Interface chemistry of a minibinder designed against a Sphingomonadaceae carrier domain

The target is a carrier domain-containing protein from Sphingomonadaceae, and the sequence used here may represent a single domain of it. Its site combines a largely hydrophobic helical surface with loops bearing tyrosines, and acidic residues lie along the edges. All structures and outcomes described here are computed, and none has been measured in an experiment.

Target sequence: MQSMTLDLRTAIETTFHSVMEESGMGLTGPLEDDTVLLESGLDSLGFAILVARLDDELGYDPFSISEDAYYPTTFRDFVAFYEIHKPS

Starting minibinder, 68 residues: PSKEEELERMLRILEKLIRFYFYFKEAAEVLKEQGGDEEEIEAIEEFLEELAGDMITMAQKYVERENQ

Folding the sequences together gives this model.
């Protein structure tokens, strides 16, 4: 339990759940790879809070880095978007 | 958290809301130009309306908190 590793999926999933709980939003079910983000129960404000917290925790924000207007549809796409832009 | 810390956090969230609005507005425009799925485009456009409302609400909360 002492590892502070950059397991992006775990960090993102944990933060996602934290935002949902604090916002009082209902989860539609477990957060899975195929979960469509706009149908997960997360609203637009929750999404902004999620990305702002991930920016604080991870030190980067792919939506600020990417010049291409990529729209991640699923949780898998969202995690992959973070992985693609992870600083070396 | 202090008043200053709360206000700073609100500004950071507002910044993300504004970035997302223009980011996803561009994404919807690109999808339209490419003949993308109309249902997906509509979902993004509804999301943009939510973001716009959230920007207004966050700005109002900021002013209200600042006056306390």
């Amino acid at each position: 339990m002492q590892s502070m590793t950059l397991d992006l999926r775990t960090a993102i999933e944990t933060t996602f759940h934290s935002v949902m709980e604090e916002s009082g939003m209902g989860l539609t079910g477990p957060l899975e790879d195929d979960t469509v983000l706009l149908e997960s129960g997360l609203d637009s404000l929750g999404f902004a809070i999620l990305v702002a917290r991930l920016d604080d925790e991870l030190g980067y924000d792919p939506f600020s880095i990417s010049e291409d207007a990529y729209y991640p549809t699923t949780f898998r796409d969202f995690v992959a978007f973070y992985e693609i832009h992870k600083p070396s | 958290p202090s008043k200053e810390e709360e206000l700073e956090r609100m500004l950071r969230i507002l910044e993300k809301l504004i970035r997302f609005y223009f980011y996803f507005k561009e994404a919807a425009e690109v999808l339209k130009e490419q003949g993308g799925d109309e249902e997906e485009i509509e979902a993004i456009e509804e999301f943009l309306e939510e973001l716009a409302g959230d920007m207004i609400t966050m700005a109002q909360k900021y002013v209200e908190r600042e006056n306390q």

Two binder helices meet the site. On the first, Arg12 and Lys16 form salt bridges with target aspartates, while Ile13, Leu17, Phe20, Tyr23 and Phe24 cover nonpolar surface. On the second, Phe47, Glu50, Leu51 and Asp54 gather around target Ser44. Mutations always refer to the binder, and each variant is built on and compared with the baseline, the best design so far.

The first variant, p.Phe24Tyr, has higher predicted affinity. The helix 1 ring keeps its packing on target Phe63 and Tyr71 but leaves target Phe47. Nearby, binder Arg19 reaches target Ser64, and binder Tyr23 trades a hydrogen bond with the target Asp68 backbone for one with target Ser66. The new hydroxyl has no evident partner, so the benefit may come from this rearrangement. Tyr24 is carried forward.

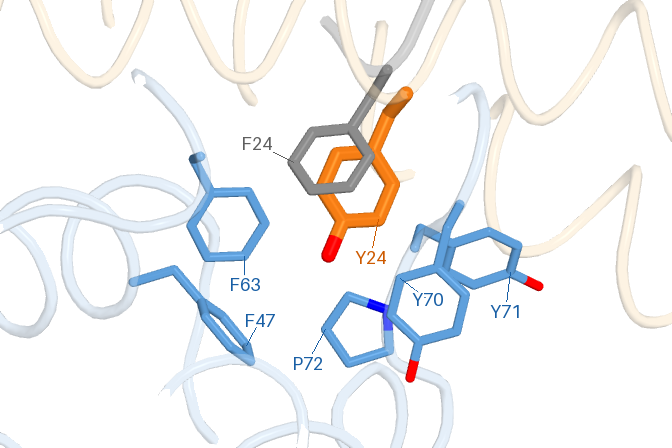
The p.Phe24Tyr mutation, with the old side chain in gray, the new one in orange and target residues, including Phe47, Phe63 and Tyr71, in blue. In every panel, a dashed line is a polar contact in that particular model; the discussion ignores those that don't recur across predictions.

On helix 2, p.Glu50Lys gives a predicted loss. Glutamate hydrogen bonds to the backbone of target Ser44, whereas lysine only grazes that residue. A lysine side chain cannot accept a hydrogen bond, which probably explains the cost, and Glu50 stays.

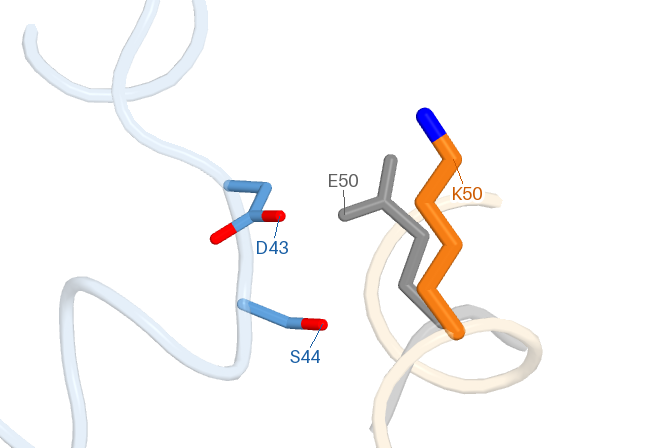
The p.Glu50Lys mutation beside target Asp43 and Ser44.

Together, p.Ile13Val and p.Ala43Leu produce a predicted gain. On helix 1, valine rests against target Ile49 as isoleucine did. On helix 2, alanine scarcely reached target Leu38, while the longer leucine lies against both Leu38 and Glu39 of the target. This added burial is a plausible cause, although neither mutation is tested alone. Both enter the baseline.

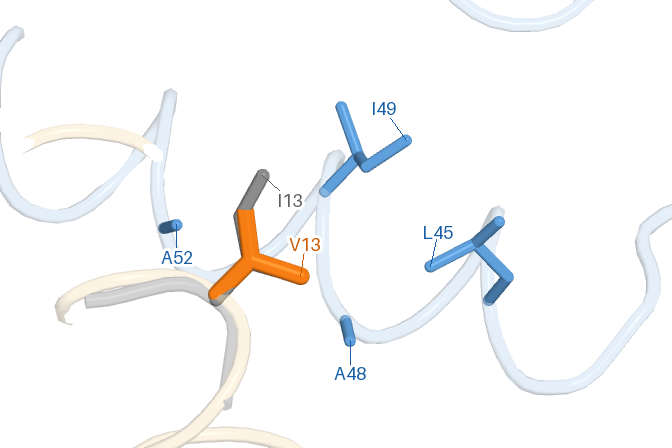
The p.Ile13Val mutation with target Leu45, Ala48, Ile49 and Ala52.

Combining p.Tyr24Phe, p.Glu40Val, p.Leu43Glu and p.Glu50Ser makes predicted affinity much lower. Val40 gives up the hydrogen bond to target Tyr71, though Glu43 supplies another, and Ser50 bonds to target Ser44. Phe24 keeps the same packing partners. Reversing the favorable change at position 24 and placing a charge against target Leu38 may both contribute, and the set is discarded.

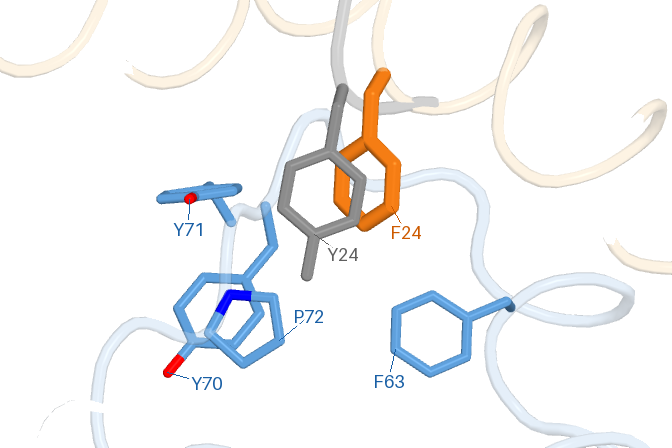
The p.Tyr24Phe mutation near target Phe63, Tyr70 and Tyr71.

With p.Glu46Asn and p.Gly53Asn, predicted affinity is essentially unchanged. Neither helix 2 position makes lasting contact with the target before or after mutation, which fits the neutral result. Neither asparagine is kept.

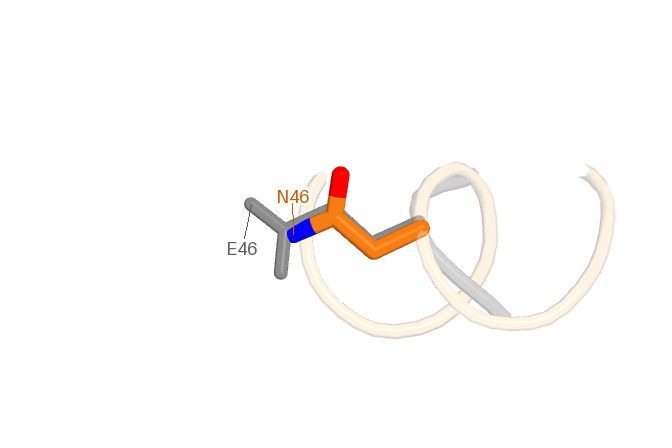
The p.Glu46Asn mutation, with no target residue close enough to be drawn.

The variant carrying p.Lys16Thr, p.Glu26Ile, p.Phe47Val and p.Glu50Lys shows a large predicted loss. Thr16 cannot reproduce the salt bridges to target Asp55 and Asp61, Ile26 loses touch with target Ala69, and Val47 gives up most of the phenylalanine's packing. The binder shifts and forms new salt bridges, including one from Lys50 to target Asp43, but these apparently fail to compensate.

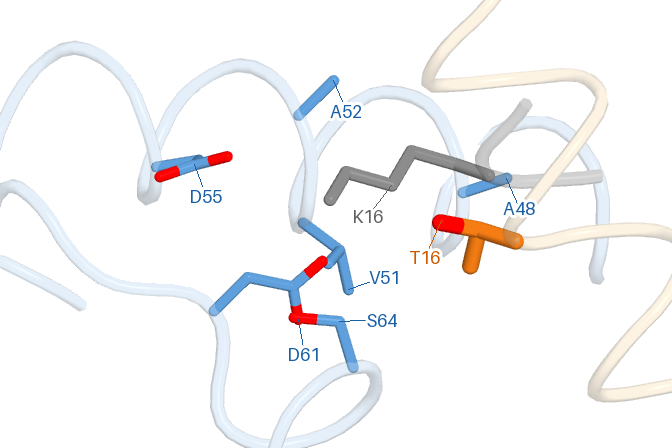
The p.Lys16Thr mutation among target Ala48, Val51, Asp55 and Asp61.

Predicted affinity is also much lower for p.Lys16Met with p.Tyr23Glu. Methionine retains packing on target Ala48 and Ala52 but has no charge to pair with the aspartates. Glu23 merely brushes target Phe63, where tyrosine packed broadly and hydrogen bonded to target Ser66 and the Tyr70 backbone. Both mutations make the binder more negative, which probably suits this acidic target poorly.

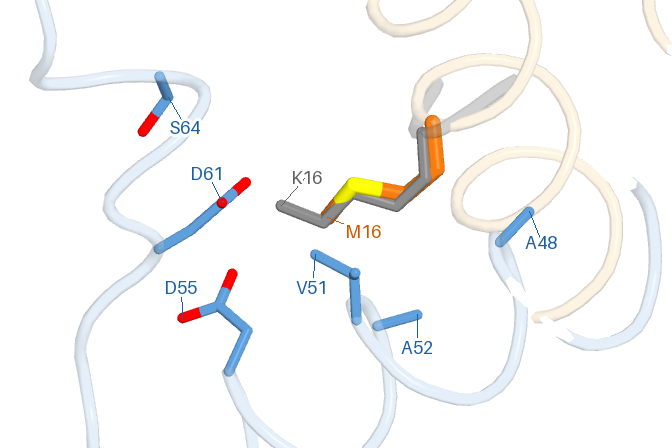
The p.Lys16Met mutation facing target Ala48, Ala52, Asp55 and Asp61.

The single mutation p.Arg12Lys leaves predicted affinity about level. Lysine preserves the salt bridge from helix 1 to target Asp56, suggesting that either positive side chain serves. The baseline retains arginine.

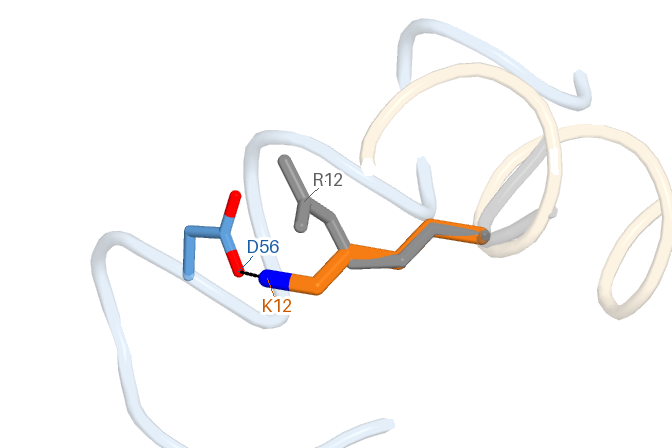
The p.Arg12Lys mutation opposite target Asp56.

Pairing p.Leu17Pro with p.Tyr24Arg brings a large predicted loss. Proline still contacts target Leu45 and Ala48, but it lacks the backbone amide hydrogen that helps hold a helix together and may distort helix 1. Arg24 exchanges packing on target Tyr71 for a hydrogen bond to the target Tyr70 backbone. The binder settles in a different position, and its Arg12 salt bridge disappears. Either mutation could be responsible.

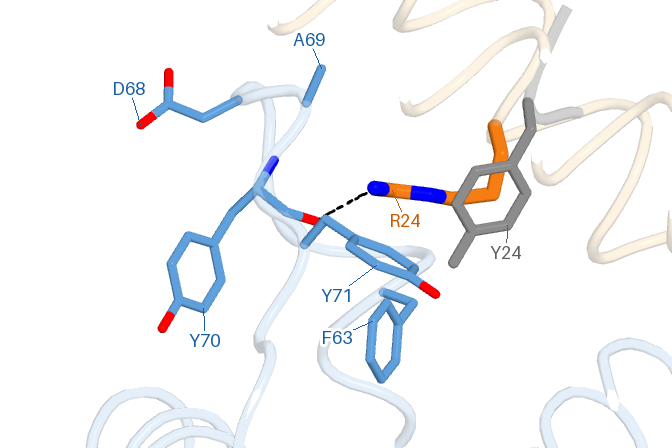
The p.Tyr24Arg mutation near target Phe63, Tyr70 and Tyr71, with the old binder laid onto the new pose.

For p.Phe20Tyr, p.Tyr24Phe, p.Glu26Arg and p.Asp54Glu together, predicted affinity is far lower. The binder cannot be placed reliably, so only the old contacts offer clues. Binder Phe20 sat among target Phe47, Ala48, Val51 and Phe63, a nonpolar setting where a hydroxyl might be costly. Binder Asp54 bonded to target Ser44 and the Leu45 backbone, a geometry that the longer glutamate might miss.

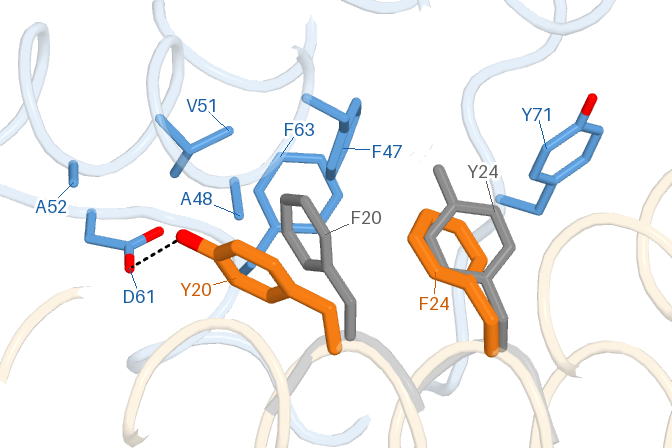
The p.Phe20Tyr and p.Tyr24Phe mutations with target Phe47, Val51, Phe63 and Tyr71.

The set p.Phe20Tyr, p.Tyr23Trp, p.Glu40Val and p.Asp54Trp likewise gives a large predicted loss. Again no dependable arrangement emerges. The set enlarges two interface rings and removes the carboxylates that bonded to target Tyr71, Ser44 and Leu45 from positions 40 and 54. Tyr20 is shared with the preceding variant, which makes it suspect without establishing it as the cause.

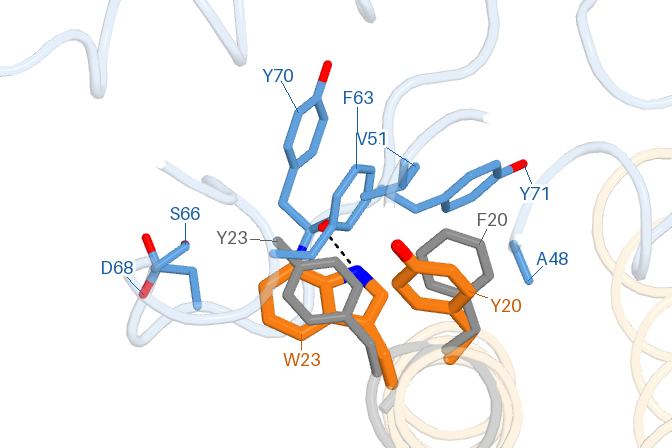
The p.Tyr23Trp and p.Phe20Tyr mutations with target Val51, Phe63, Ser66 and Tyr70.

When p.Tyr23Trp accompanies p.Ala27Ile, predicted affinity is much lower. Tryptophan keeps the bond to the target Tyr70 backbone and reaches target Phe81, but loses target Ser66 and Tyr71. Ile27 lies on target Tyr71 as alanine did. Binder Tyr24 and Val30 also lose packing, so the two bulkier side chains may crowd this stretch of helix 1 against the target loop.

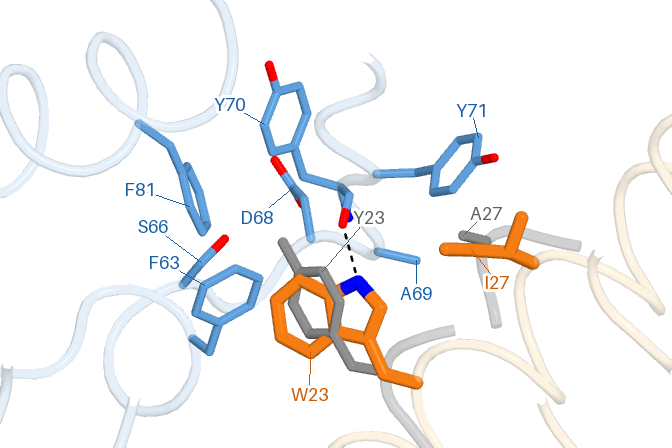
The p.Tyr23Trp and p.Ala27Ile mutations beside target Phe63, Tyr70, Tyr71 and Phe81.

Introducing p.Arg19Val makes no appreciable difference to predicted affinity. Valine still touches target Phe63 but cannot make arginine's hydrogen bonds to the target backbone at Phe63 and Ser66. Those bonds may be worth little, or new packing by binder Lys16 and Tyr23 may offset them. Arg19 remains.

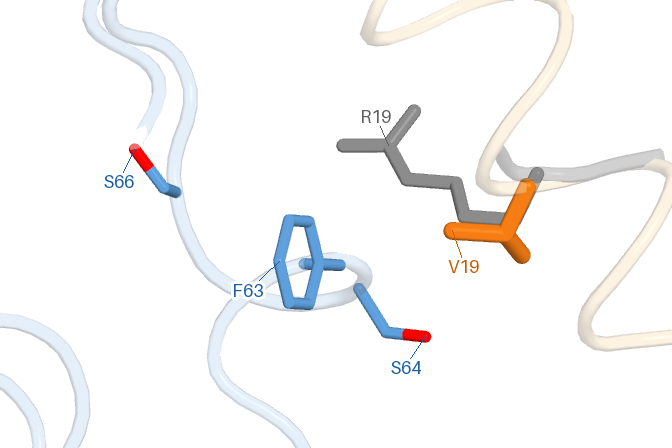
The p.Arg19Val mutation next to target Phe63, Ser64 and Ser66.

Earlier on helix 1, p.Arg9Phe lowers predicted affinity. Arginine had no stable partner, whereas phenylalanine lies across target Ile49, Ala52 and Arg53. Elsewhere, packing is lost between binder Tyr24 and target Phe63, and between binder Glu40 and target Tyr71. The contacts do not clearly explain the net loss, and the mutation is set aside.

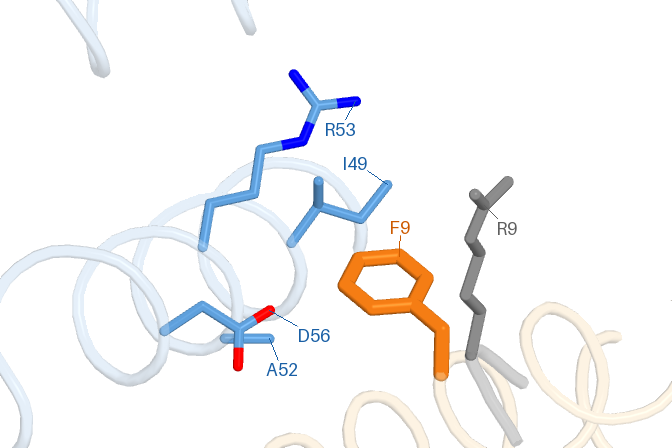
The p.Arg9Phe mutation with target Ile49, Ala52, Arg53 and Asp56.

Predicted affinity holds roughly steady with p.Arg19Met and p.Phe20Thr. Of the ring's former partners, Thr20 retains only target Phe47. Met19 loses arginine's hydrogen bonds but spreads over target Asp61, Phe63 and Ser64, and binder Tyr24 regains target Phe47. These neighbors may compensate for the smaller side chain. The baseline is unchanged.

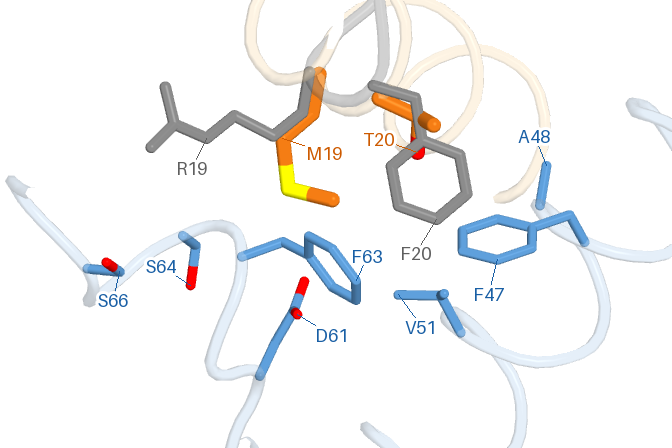
The p.Arg19Met and p.Phe20Thr mutations among target Phe47, Asp61, Phe63 and Ser64.

On its own, p.Phe47Ala causes a large predicted loss. This helix 2 phenylalanine was seated against target Leu38, Ser44 and Phe47, and with alanine the binder has no reliable placement. A methyl group cannot fill the space of the ring, which therefore appears to be a principal hydrophobic anchor.

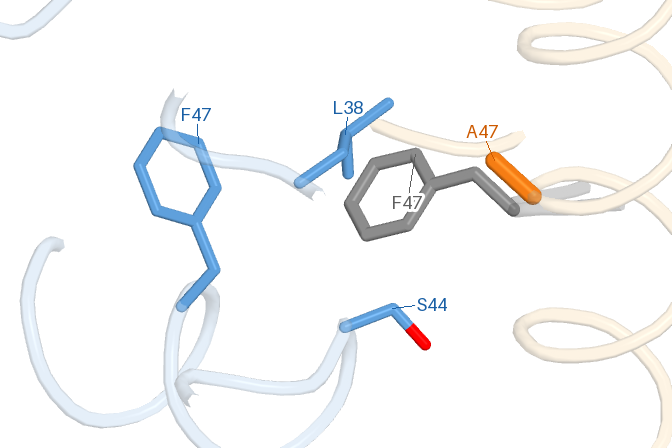
The binder mutation p.Phe47Ala against target Leu38, Ser44 and Phe47.

A variant with p.Val13Met, p.Tyr23Phe, p.Leu43Phe and p.Glu50Thr has far lower predicted affinity. Its modelled complex is too uncertain for new contacts to be read. Larger side chains might crowd target Ile49 and Leu38, while the hydroxyl at position 23 and the carboxylate that bonded to target Ser44 are both gone. These effects cannot be separated.

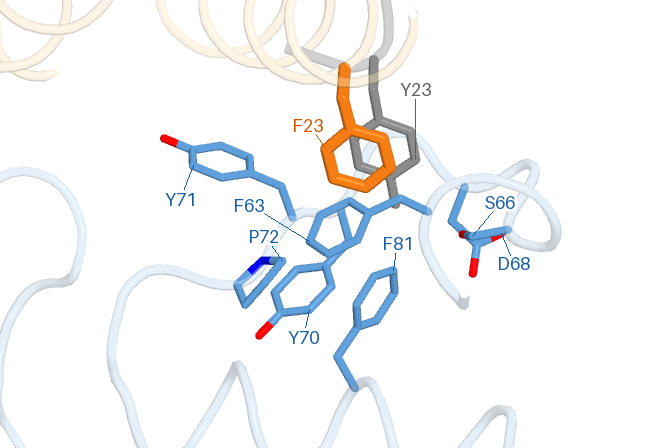
The p.Tyr23Phe mutation near target Phe63, Ser66, Tyr70 and Tyr71.

Taken together, p.Tyr23His, p.Phe47Trp, p.Glu50Asn and p.Asp54Ser yield a predicted loss. Helix 2 stays engaged: Trp47 keeps the old ring's partners and adds target Asp43, and both Asn50 and Ser54 hydrogen bond to target Ser44. On helix 1, however, positions 19, 23 and 24 all lose contact with target Phe63. That withdrawal may account for the result, and none of the four mutations is kept.

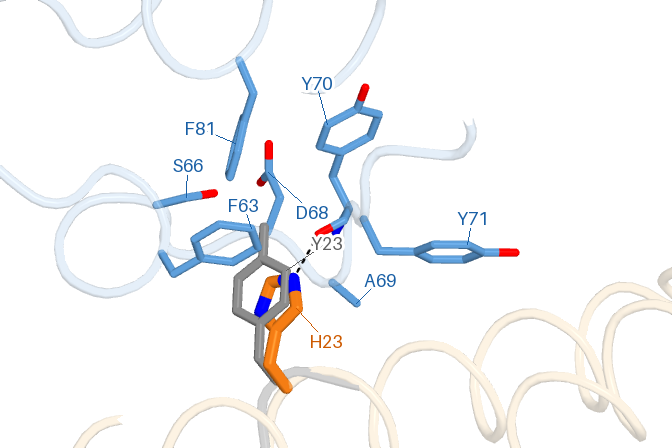
The p.Tyr23His mutation with target Phe63, Ser66, Ala69 and Tyr70.

The combination of p.Arg9Phe, p.Arg12Lys, p.Leu17Val and p.Tyr23Val gives higher predicted affinity. Phe9 covers target Ile49, Ala52 and Arg53, and Lys12 adds packing on target Ala52 and Asp56 to its salt bridge. The two valines make only glancing contact, so the hydrogen bonds of Tyr23 are lost, while binder Met58 now reaches target Leu45. Since Phe9 alone was unfavorable and Lys12 alone neutral, the gain seems to depend on context. The smaller side chains may let helix 1 settle in a way that suits Phe9, but no variant isolates this. All four are carried forward.

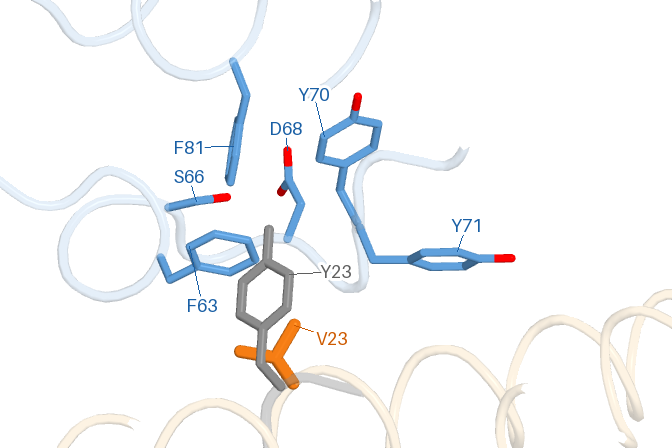
The p.Tyr23Val mutation beside target Phe63, Ser66, Tyr70 and Tyr71.

This variant is the best design overall, with a confidently modelled interface and much higher predicted affinity than the start. It carries p.Arg9Phe, p.Arg12Lys, p.Ile13Val, p.Leu17Val, p.Tyr23Val, p.Phe24Tyr and p.Ala43Leu.

Final sequence: PSKEEELEFMLKVLEKVIRFYFVYKEAAEVLKEQGGDEEEIELIEEFLEELAGDMITMAQKYVERENQ

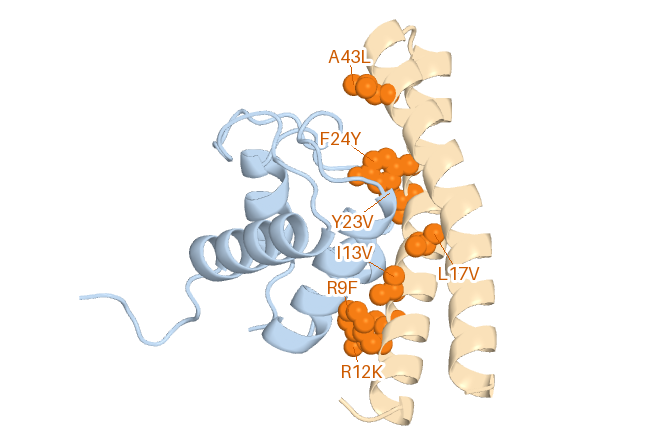
The whole final complex, with the target in pale blue, the binder in pale orange and side chains that differ from the start as orange spheres.

Against this target, the predictions favor a hydrophobic center with matched polar groups around it. On helix 2, the clearest need is a large ring at binder position 47, facing target Leu38, Ser44 and Phe47. The best design flanks it with Leu43 and the hydrogen bond acceptors Glu40, Glu50 and Asp54, the last two directed at target Ser44. On helix 1, the predictions favor positive residues at positions 12 and 16 opposite target Asp55, Asp56 and Asp61, although Lys16 is only ever replaced alongside other mutations. They also prefer tyrosine to phenylalanine at position 24, against target Tyr71.

Other positions depend on their neighbors. Binder Phe20 fills the central nonpolar patch, yet threonine is tolerated there alongside Met19, and Phe9 is favored only in company with Lys12, Val17 and Val23. Positions 19, 46 and 53 accept the substitutions tried. The predictions argue directly against alanine at binder position 47 and lysine at 50. Less certainly, because the evidence comes from combinations, they argue against proline within helix 1, an uncharged residue at 16, tyrosine at 20, and tryptophan or glutamate at 23.